# Recognizing the Ala117 loop of dihydroneopterin aldolase

An alanine offers a binding partner little more than a methyl group and an accessible backbone. One such residue, flanked by isoleucines and aspartates, marked a surface loop of dihydroneopterin aldolase from Acetobacteraceae, the target of a 90-residue helical minibinder.

Target sequence: MSHLPDAARGLRRVFVRRLAVNARLGAYPEEEVAPQRVLIDLDLLAQDDSAPHGVGADDLARVVDYAAMADVARRIALGGHVRLAETLAERIACALLAADARVVSARVTVEKPDIIADVAGVGVTVERLRR

Starting binder sequence: SRDMRINKRLNKEIDRTKARLLRKLAAKPPSERPPNLEEKIKRTFGRMKEVAAEFLKAIEAGDKKAIEKILETLIAFLERETKMFDSVLN

The predicted pose of the binder on its target:
Amino acid sequence: MSHLPDAARGLRRVFVRRLAVNARLGAYPEEEVAPQRVLIDLDLLAQDDSAPHGVGADDLARVVDYAAMADVARRIALGGHVRLAETLAERIACALLAADARVVSARVTVEKPDIIADVAGVGVTVERLRR
Amino acid sequence: SRDMRINKRLNKEIDRTKARLLRKLAAKPPSERPPNLEEKIKRTFGRMKEVAAEFLKAIEAGDKKAIEKILETLIAFLERETKMFDSVLN
């Protein structure tokens, strides 16, 4: 059943919220000239060796390293000009899956908080699944 | 040079316009102030200063195509955002 809880599917969520990057992103003329503040959220589903009922070993090797995941996202966002927020989000999502085999789903949000004066932010969310 | 004088004038106009918009916002009763507008004015005009810094870099490099393109971009950016903020502030 596709709506089973994550724990019943043997999964945990690992997240990074509002990773701020000064990135060259977008197709507007000013976006092509200078970088802008971009906020990135990562939401990863990963294999949970203690699901649904246990507490695993207190050992870093057992879990996805969220700092390493943030570093992957940062490196890609700083890797040169990207026109579409979708493309940036897709590249990050695919890279997160490749970075740790335990990650089965990567959901990535790319937000431009400053691009529209009377809007808090605009952006996209993409999700990519391990094949 | 001429382009250097233009850059200096544009930086001053950016600063003056930012200050004018912030004064207009401060003149509104607190209950009538759009949320986060002060921060958005500051960030937007900060981005304009970054574009002005790219204009300066193009001048220093002697990159005539970049000088023209970045100048056009900066003027349009300033005009568009100023109109938008004035509209939001009535």
């Amino acid at each position: 059943m596709s709506h089973l809880p994550d724990a019943a599917r043997g999964l945990r969520r690992v997240f990074v919220r509002r990773l701020a990057v000064n990135a060259r992103l977008g197709a507007y003329p000013e976006e092509e000239v200078a970088p802008q503040r971009v906020l990135i959220d990562l939401d990863l589903l990963a294999q949970d060796d203690s699901a649904p009922h246990g507490v695993g070993a207190d050992d870093l090797a057992r879990v996805v390293d969220y700092a390493a995941m943030a570093d992957v996202a940062r490196r890609i966002a700083l890797g040169g000009h990207v026109r579409l927020a979708e493309t940036l989000a897709e590249r990050i999502a695919c890279a997160l899956l490749a970075a740790d085999a335990r990650v089965v789903s990567a959901r990535v949000t790319v937000e431009k908080p400053d691009i529209i004066a009377d809007v808090a932010g605009v952006g996209v969310t993409v999700e990519r699944l391990r094949r | 040079s001429r382009d250097m004088r233009i850059n200096k004038r544009l930086n001053k106009e950016i600063d003056r316009t930012k200050a004018r918009l912030l004064r207009k916002l401060a003149a509104k009763p607190p209950s009538e102030r759009p949320p986060n507008l002060e921060e958005k004015i500051k960030r937007t005009f900060g981005r304009m200063k970054e574009v002005a810094a790219e204009f300066l870099k193009a001048i220093e490099a002697g990159d005539k195509k970049a000088i023209e393109k970045i100048l056009e971009t900066l003027i349009a950016f300033l005009e568009r955002e100023t109109k938008m903020f004035d509209s939001v502030l009535n």

The alanine was the target's Ala117, in the loop from Pro113 to Ala120. Binder helices 2 and 3 faced this loop and a second target segment, Tyr28 to Arg37, which ran through a short helix into a strand. All structures and outcomes here were computed, with each verdict resting on the score of a predicted interface and not on an experiment. Each mutant was made from, and compared with, the best design up to that point, called the baseline.

## F77R

Arginine replaced Phe77 on binder helix 3, whose ring lay against the target's Glu30. The mutant ranked lower, and phenylalanine stayed. No reliable arrangement of the complex emerged, so the arginine's contacts were unknown. A positive charge might seem a natural partner for glutamate, but the ring probably supplied packing that a flexible, charged side chain could not.

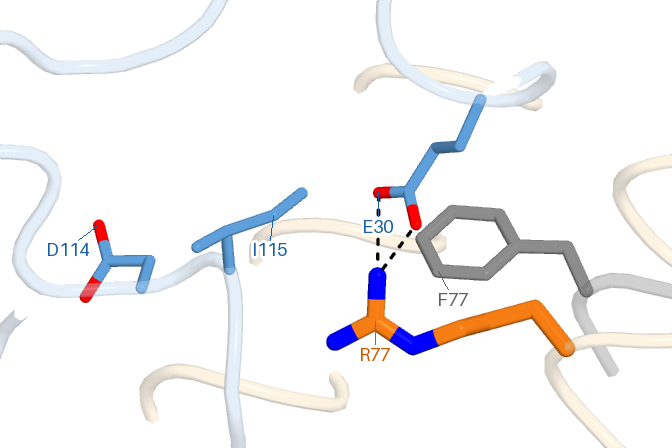
F77R near the target's Glu30, Asp114 and Ile115, with the old side chain in gray, the new one in orange and target residues in blue. Each close-up shows one of several predicted models, with close polar atoms joined by dashes; the text goes by what most predictions agree on, which may be fewer bonds.

## R47T

On binder helix 2, Arg47 rested against the target's Gln36 and was exchanged for threonine. This replacement was predicted to destabilize the complex and was dropped. The mutant could not be placed on the target with confidence. Threonine was plausibly too short to span the gap, and its β-branched shape also suits helices poorly.

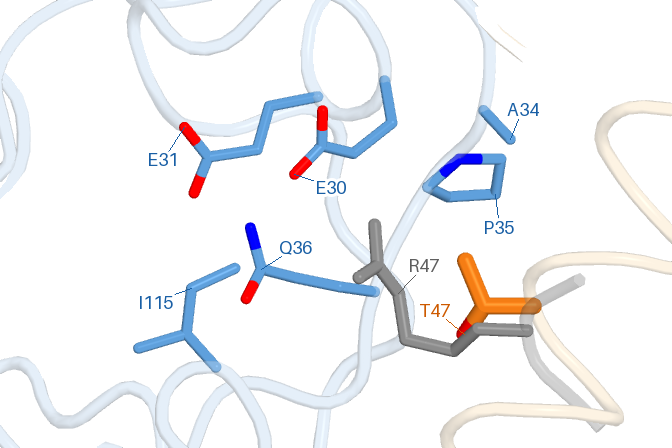
R47T with the target's Ala34, Pro35 and Gln36 among the surrounding residues.

## K69M

Lys69 on binder helix 3 formed a salt bridge with the target's Glu32 before methionine took its place. The ranking was essentially unchanged, and the baseline stood. Met69 made no lasting contact with the target, suggesting that the bridge had been worth little, as is common for ion pairs exposed to water.

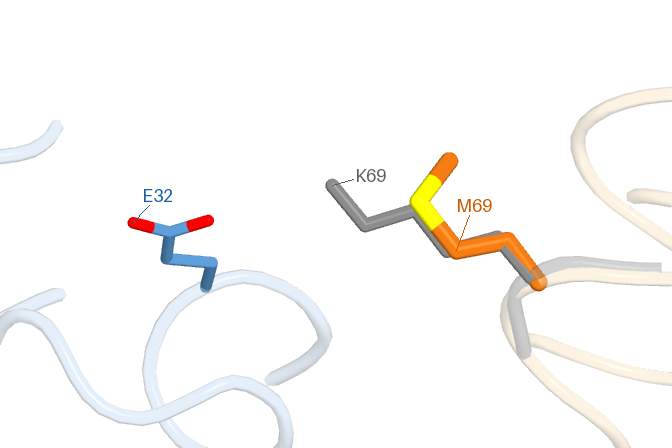
K69M beside the target's Glu32.

## V51I

Isoleucine added one carbon to Val51, a residue of binder helix 2 that only grazed the target's Val33 and Ala34. By the score the two designs were about equal, so valine remained. Ile51 packed against Val33, as did the binder's Lys69, while the binder's Glu54 lost its contact there. The packing appeared to have been redistributed without net gain.

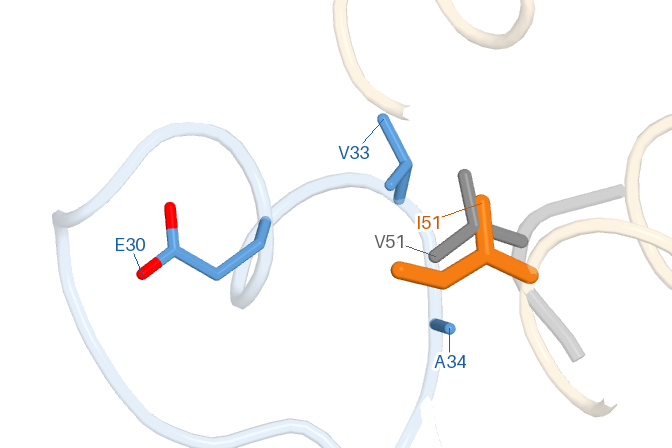
V51I facing the target's Glu30, Val33 and Ala34.

## R16K

Lysine replaced Arg16 on binder helix 1, which had no consistent contact with the target. Predicted binding hardly changed, and the replacement was not kept. Lys16 was equally uninvolved, and a swap that preserved charge away from the interface presumably had little to alter.

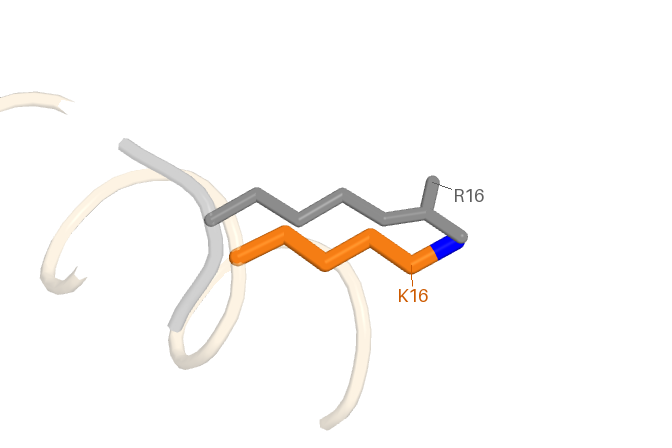
R16K, with no target residue close enough to be drawn.

## R2K

Arg2, near the start of binder helix 1 and also clear of the target, became lysine. This mutant ranked level with the baseline, which was retained. The new side chain found no target partner either, consistent with its distance from the site.

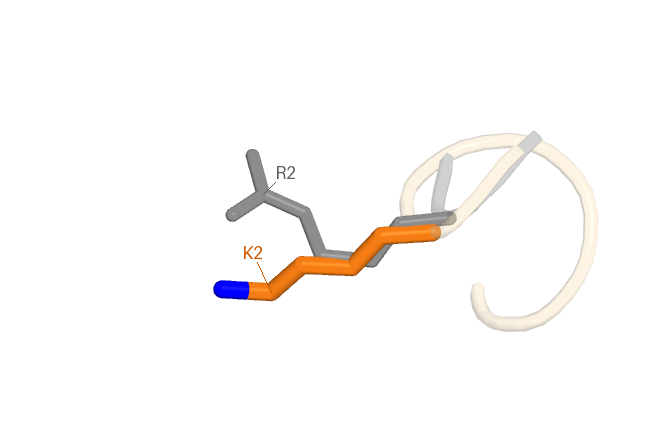
R2K, shown without target residues because none lay nearby.

## K40M

Lys40 on binder helix 2 lay against the target's Ala117 and donated hydrogen bonds to the backbone of Pro113, Ile116 and Val119. Replacing it with methionine left the predicted stability of the complex about the same, and lysine was kept.

Met40 lacked those hydrogen bonds but packed against Ala117 and Asp118. Meanwhile the binder's Arg43 took up a hydrogen bond to the Pro113 backbone, and its Glu54 and Lys69 met the target's Pro35 and Val33, respectively. These gains may have offset the loss.

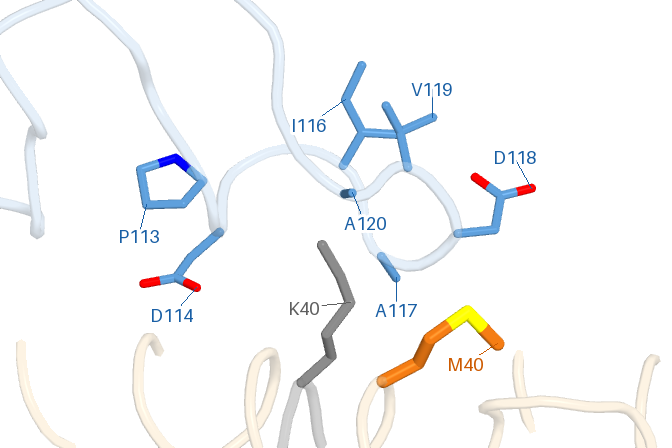
K40M against the target loop, including Pro113, Ile116, Ala117, Asp118 and Val119.

## E81K

The charge at position 81 on binder helix 3 was reversed, with lysine replacing a glutamate that just brushed the target's Ala117. The mutant ranked far higher and became the baseline.

Lys81 donated a hydrogen bond to the backbone of the target's Ile115. Other contacts with the loop appeared as well: the binder's Pro34 met Asp118, its Leu37 met Ala117, and its Lys40 met Asp114. A loop bearing aspartates and available carbonyl oxygens tends to repel a carboxylate and accommodate an ammonium group. The reversal therefore probably removed a repulsion while adding a donor, letting the binder settle more closely around the loop.

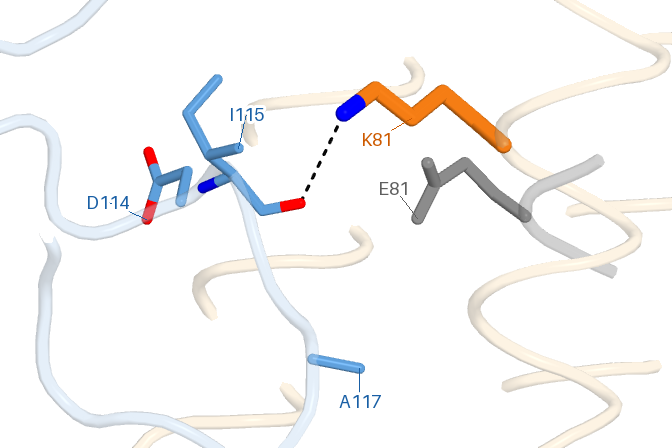
E81K alongside the target's Asp114, Ile115 and Ala117.

## E54W

With Lys81 in place, tryptophan replaced Glu54 on binder helix 2, where the glutamate leaned on the target's Val33. The mutant was neither superior nor inferior by the score and was set aside. Despite its size, Trp54 only skimmed Val33, so its extra nonpolar surface apparently went unused.

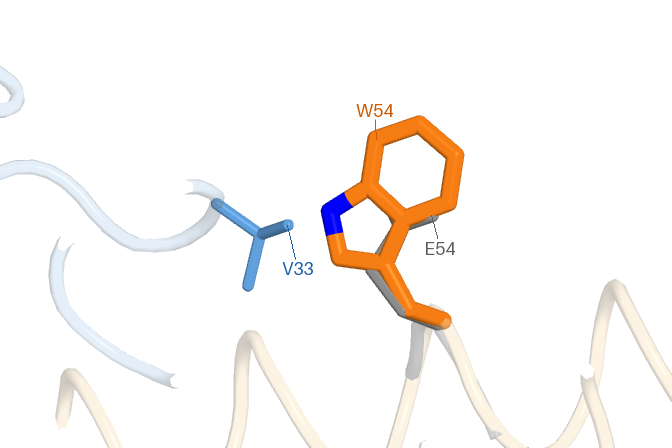
E54W next to the target's Val33.

## L78F

Leu78 on binder helix 3, which made no sustained target contact, was changed to phenylalanine. The replacement was predicted to be roughly neutral, and leucine stayed. Phe78 did not engage the target either. The binder seemed to tolerate the ring without any benefit at the interface.

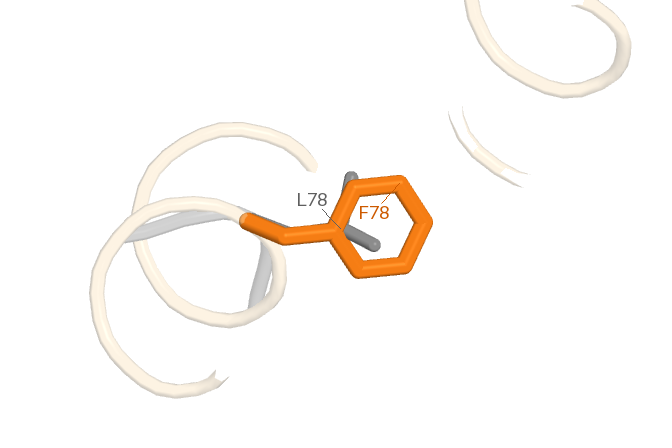
L78F, with no target residue within drawing range.

## L37T

Threonine was substituted for Leu37 on binder helix 2, one of the side chains covering the target's Ala117. The change was predicted to impair binding and was not carried forward. Thr37 scarcely reached the alanine. Because a methyl group projects so little, its partner must supply the reach, which the shorter, more polar threonine probably could not do.

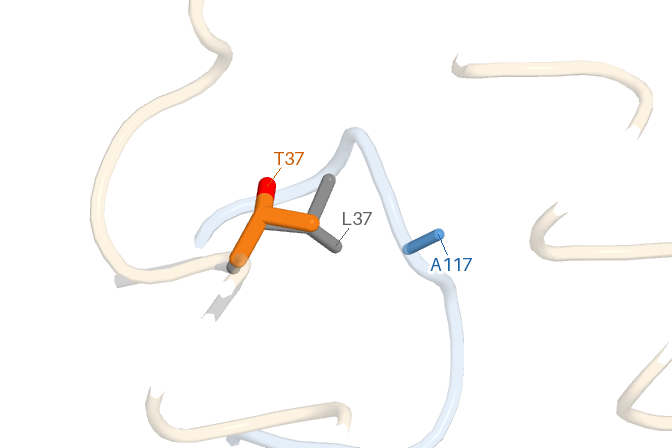
L37T opposite the target's Ala117.

## E50V

Glu50 on binder helix 2, in marginal contact with the target's Ala34 and Pro35, was replaced by valine. Superior by the score, this mutant became the baseline, now carrying both E81K and E50V. Val50 packed against Ala34. Alanine and proline offer a carboxylate no charged partner, so a compact hydrocarbon was likely the better match for this patch.

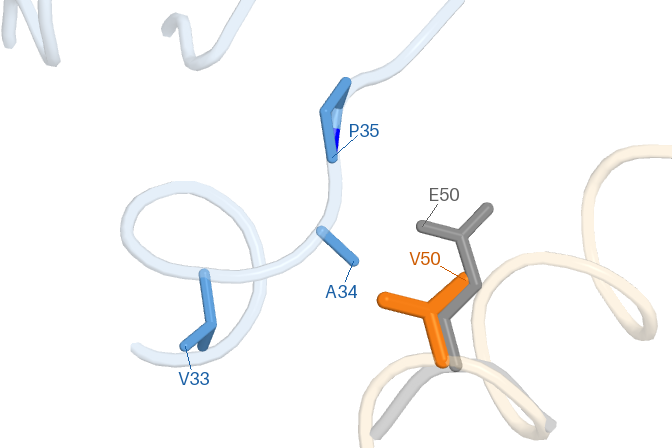
E50V near the target's Val33, Ala34 and Pro35.

## T73I

Isoleucine replaced Thr73, which sat on binder helix 3 against the target's Pro29 and Glu30. The ranking barely moved, and threonine was retained. Ile73 touched the same residues, suggesting that either β-branched side chain could fill the space and that the hydroxyl group mattered little.

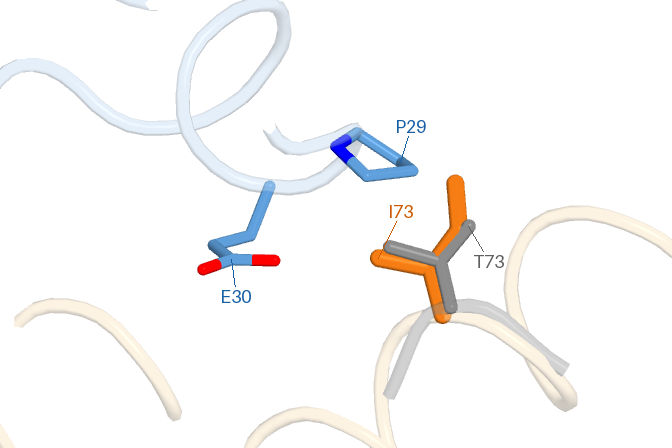
T73I against the target's Pro29 and Glu30.

## F77R with Val50 and Lys81 present

The binder's Phe77, still resting on the target's Glu30, was again changed to arginine, this time in the updated baseline. The mutant ranked far lower and was discarded. Once more, the prediction gave no dependable placement of the binder. The gains at positions 50 and 81 evidently did not compensate for losing the ring, which may have supported the binder's own helices as well as the interface.

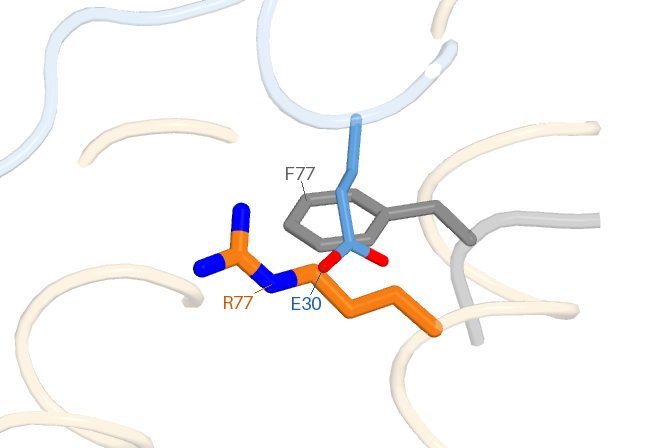
F77R beside the target's Glu30.

## V51S

Serine took the place of the binder's Val51, which in this baseline made only glancing contact with the target's Glu30 and Ala34. The replacement was predicted to destabilize the complex greatly, and valine stayed.

Ser51 lightly touched the target's Val33 and Ala34, so the contacts did not explain so large a loss. Since isoleucine had been tolerated earlier, the position may have needed nonpolar bulk, perhaps to hold the binder's helices together.

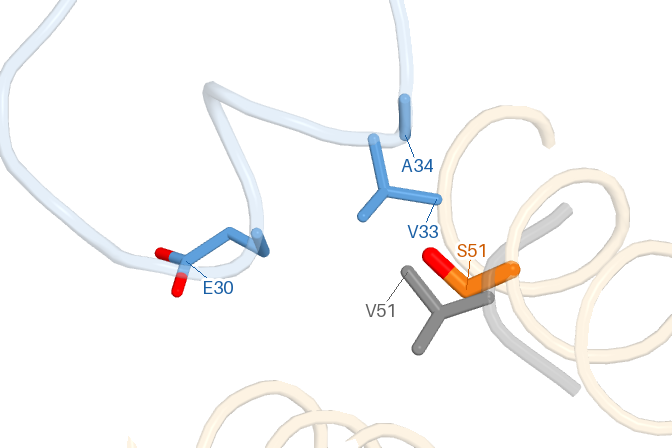
V51S with the target's Glu30, Val33 and Ala34.

## V88E

Near the end of binder helix 3, Val88 packed against the target's Ala117 and Asp118 and was replaced by glutamate. The result was far inferior by the score, leaving the baseline as it was.

Glu88 held no stable contact, and the binder shifted on the target. Its Leu37 left Ala117, while its Lys40 moved onto that alanine, giving up contact with Asp114 and a hydrogen bond to the Ile116 backbone. The binder's Val50 gained the target's Pro35 and its Glu54 formed a salt bridge with the target's Arg24, but these did not make up the deficit. A likely cause was repulsion from Asp118, mirroring the result at position 81.

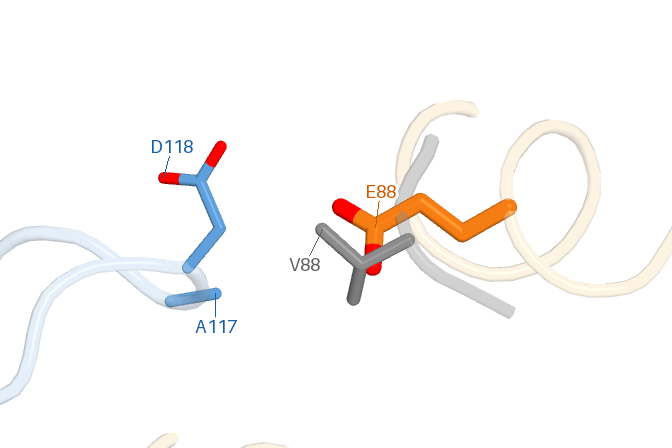
V88E near the target's Ala117 and Asp118.

## R43Y

Tyrosine replaced Arg43 on binder helix 2. The arginine had mixed surroundings, forming a salt bridge with the target's Asp114 while lying against the like-charged Arg37. The mutant ranked lower, and arginine was kept.

Tyr43 made hydrogen bonds to the target's Asn22 and the Arg37 backbone, and packed against Gln36, Arg37 and Asp114. The binder's Lys40 also gained contact with Ala117. The salt bridge to the acidic loop was apparently worth more than this wider set of contacts, even with a positive charge close by.

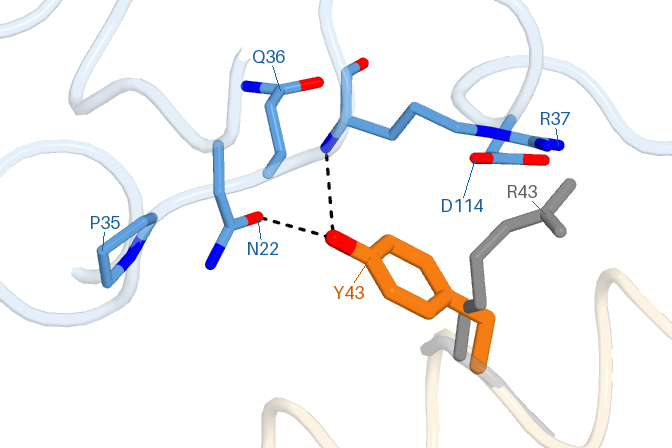
R43Y among the target's Asn22, Pro35, Gln36, Arg37 and Asp114.

## The best design and what the target favored

The best design carried E50V and E81K. It ranked far higher than the starting binder, and its interface was predicted with confidence.

Final binder sequence: SRDMRINKRLNKEIDRTKARLLRKLAAKPPSERPPNLEEKIKRTFGRMKVVAAEFLKAIEAGDKKAIEKILETLIAFLERKTKMFDSVLN

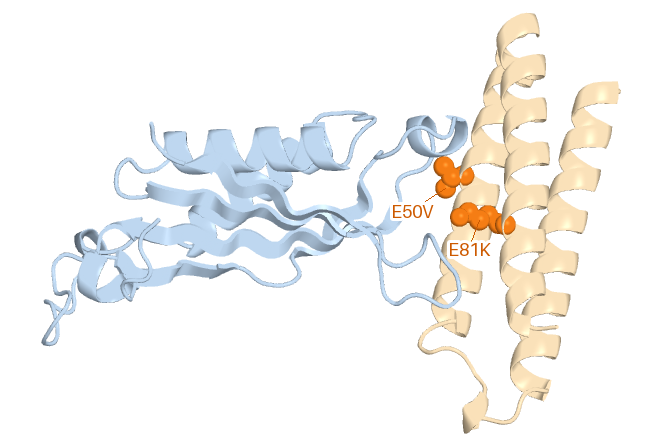
The final complex, with the target in pale blue, the binder in pale orange and the side chains introduced by E50V and E81K as orange spheres.

At the Ala117 loop, the predictions favored nonpolar cover combined with positively charged hydrogen-bond donors. The binder's Leu37, Met84, Phe85 and Val88 surrounded the alanine, although Met84 and Phe85 were never varied. Its Lys81 and Lys40 bonded to the loop backbone, and its Arg43 paired with the target's Asp114. Methionine was tolerated at position 40, at least before Lys81 was introduced.

Along the target segment from Tyr28 to Arg37, they favored phenylalanine at binder position 77, a compact hydrophobic residue at 50, and valine or isoleucine at 51. Position 47 was better served by a long arginine, which in the final model reached the backbone of the target's Ala34 and Pro35. The binder's Arg80 formed a salt bridge with the target's Glu30 but went untested, while positions 54, 69 and 73 accepted the replacements tried.

The predictions argued against carboxylates facing the acidic loop at binder positions 81 and 88, short polar side chains at 37, 47 and 51, arginine at 77, and trading the salt bridge at 43 for more numerous neutral contacts.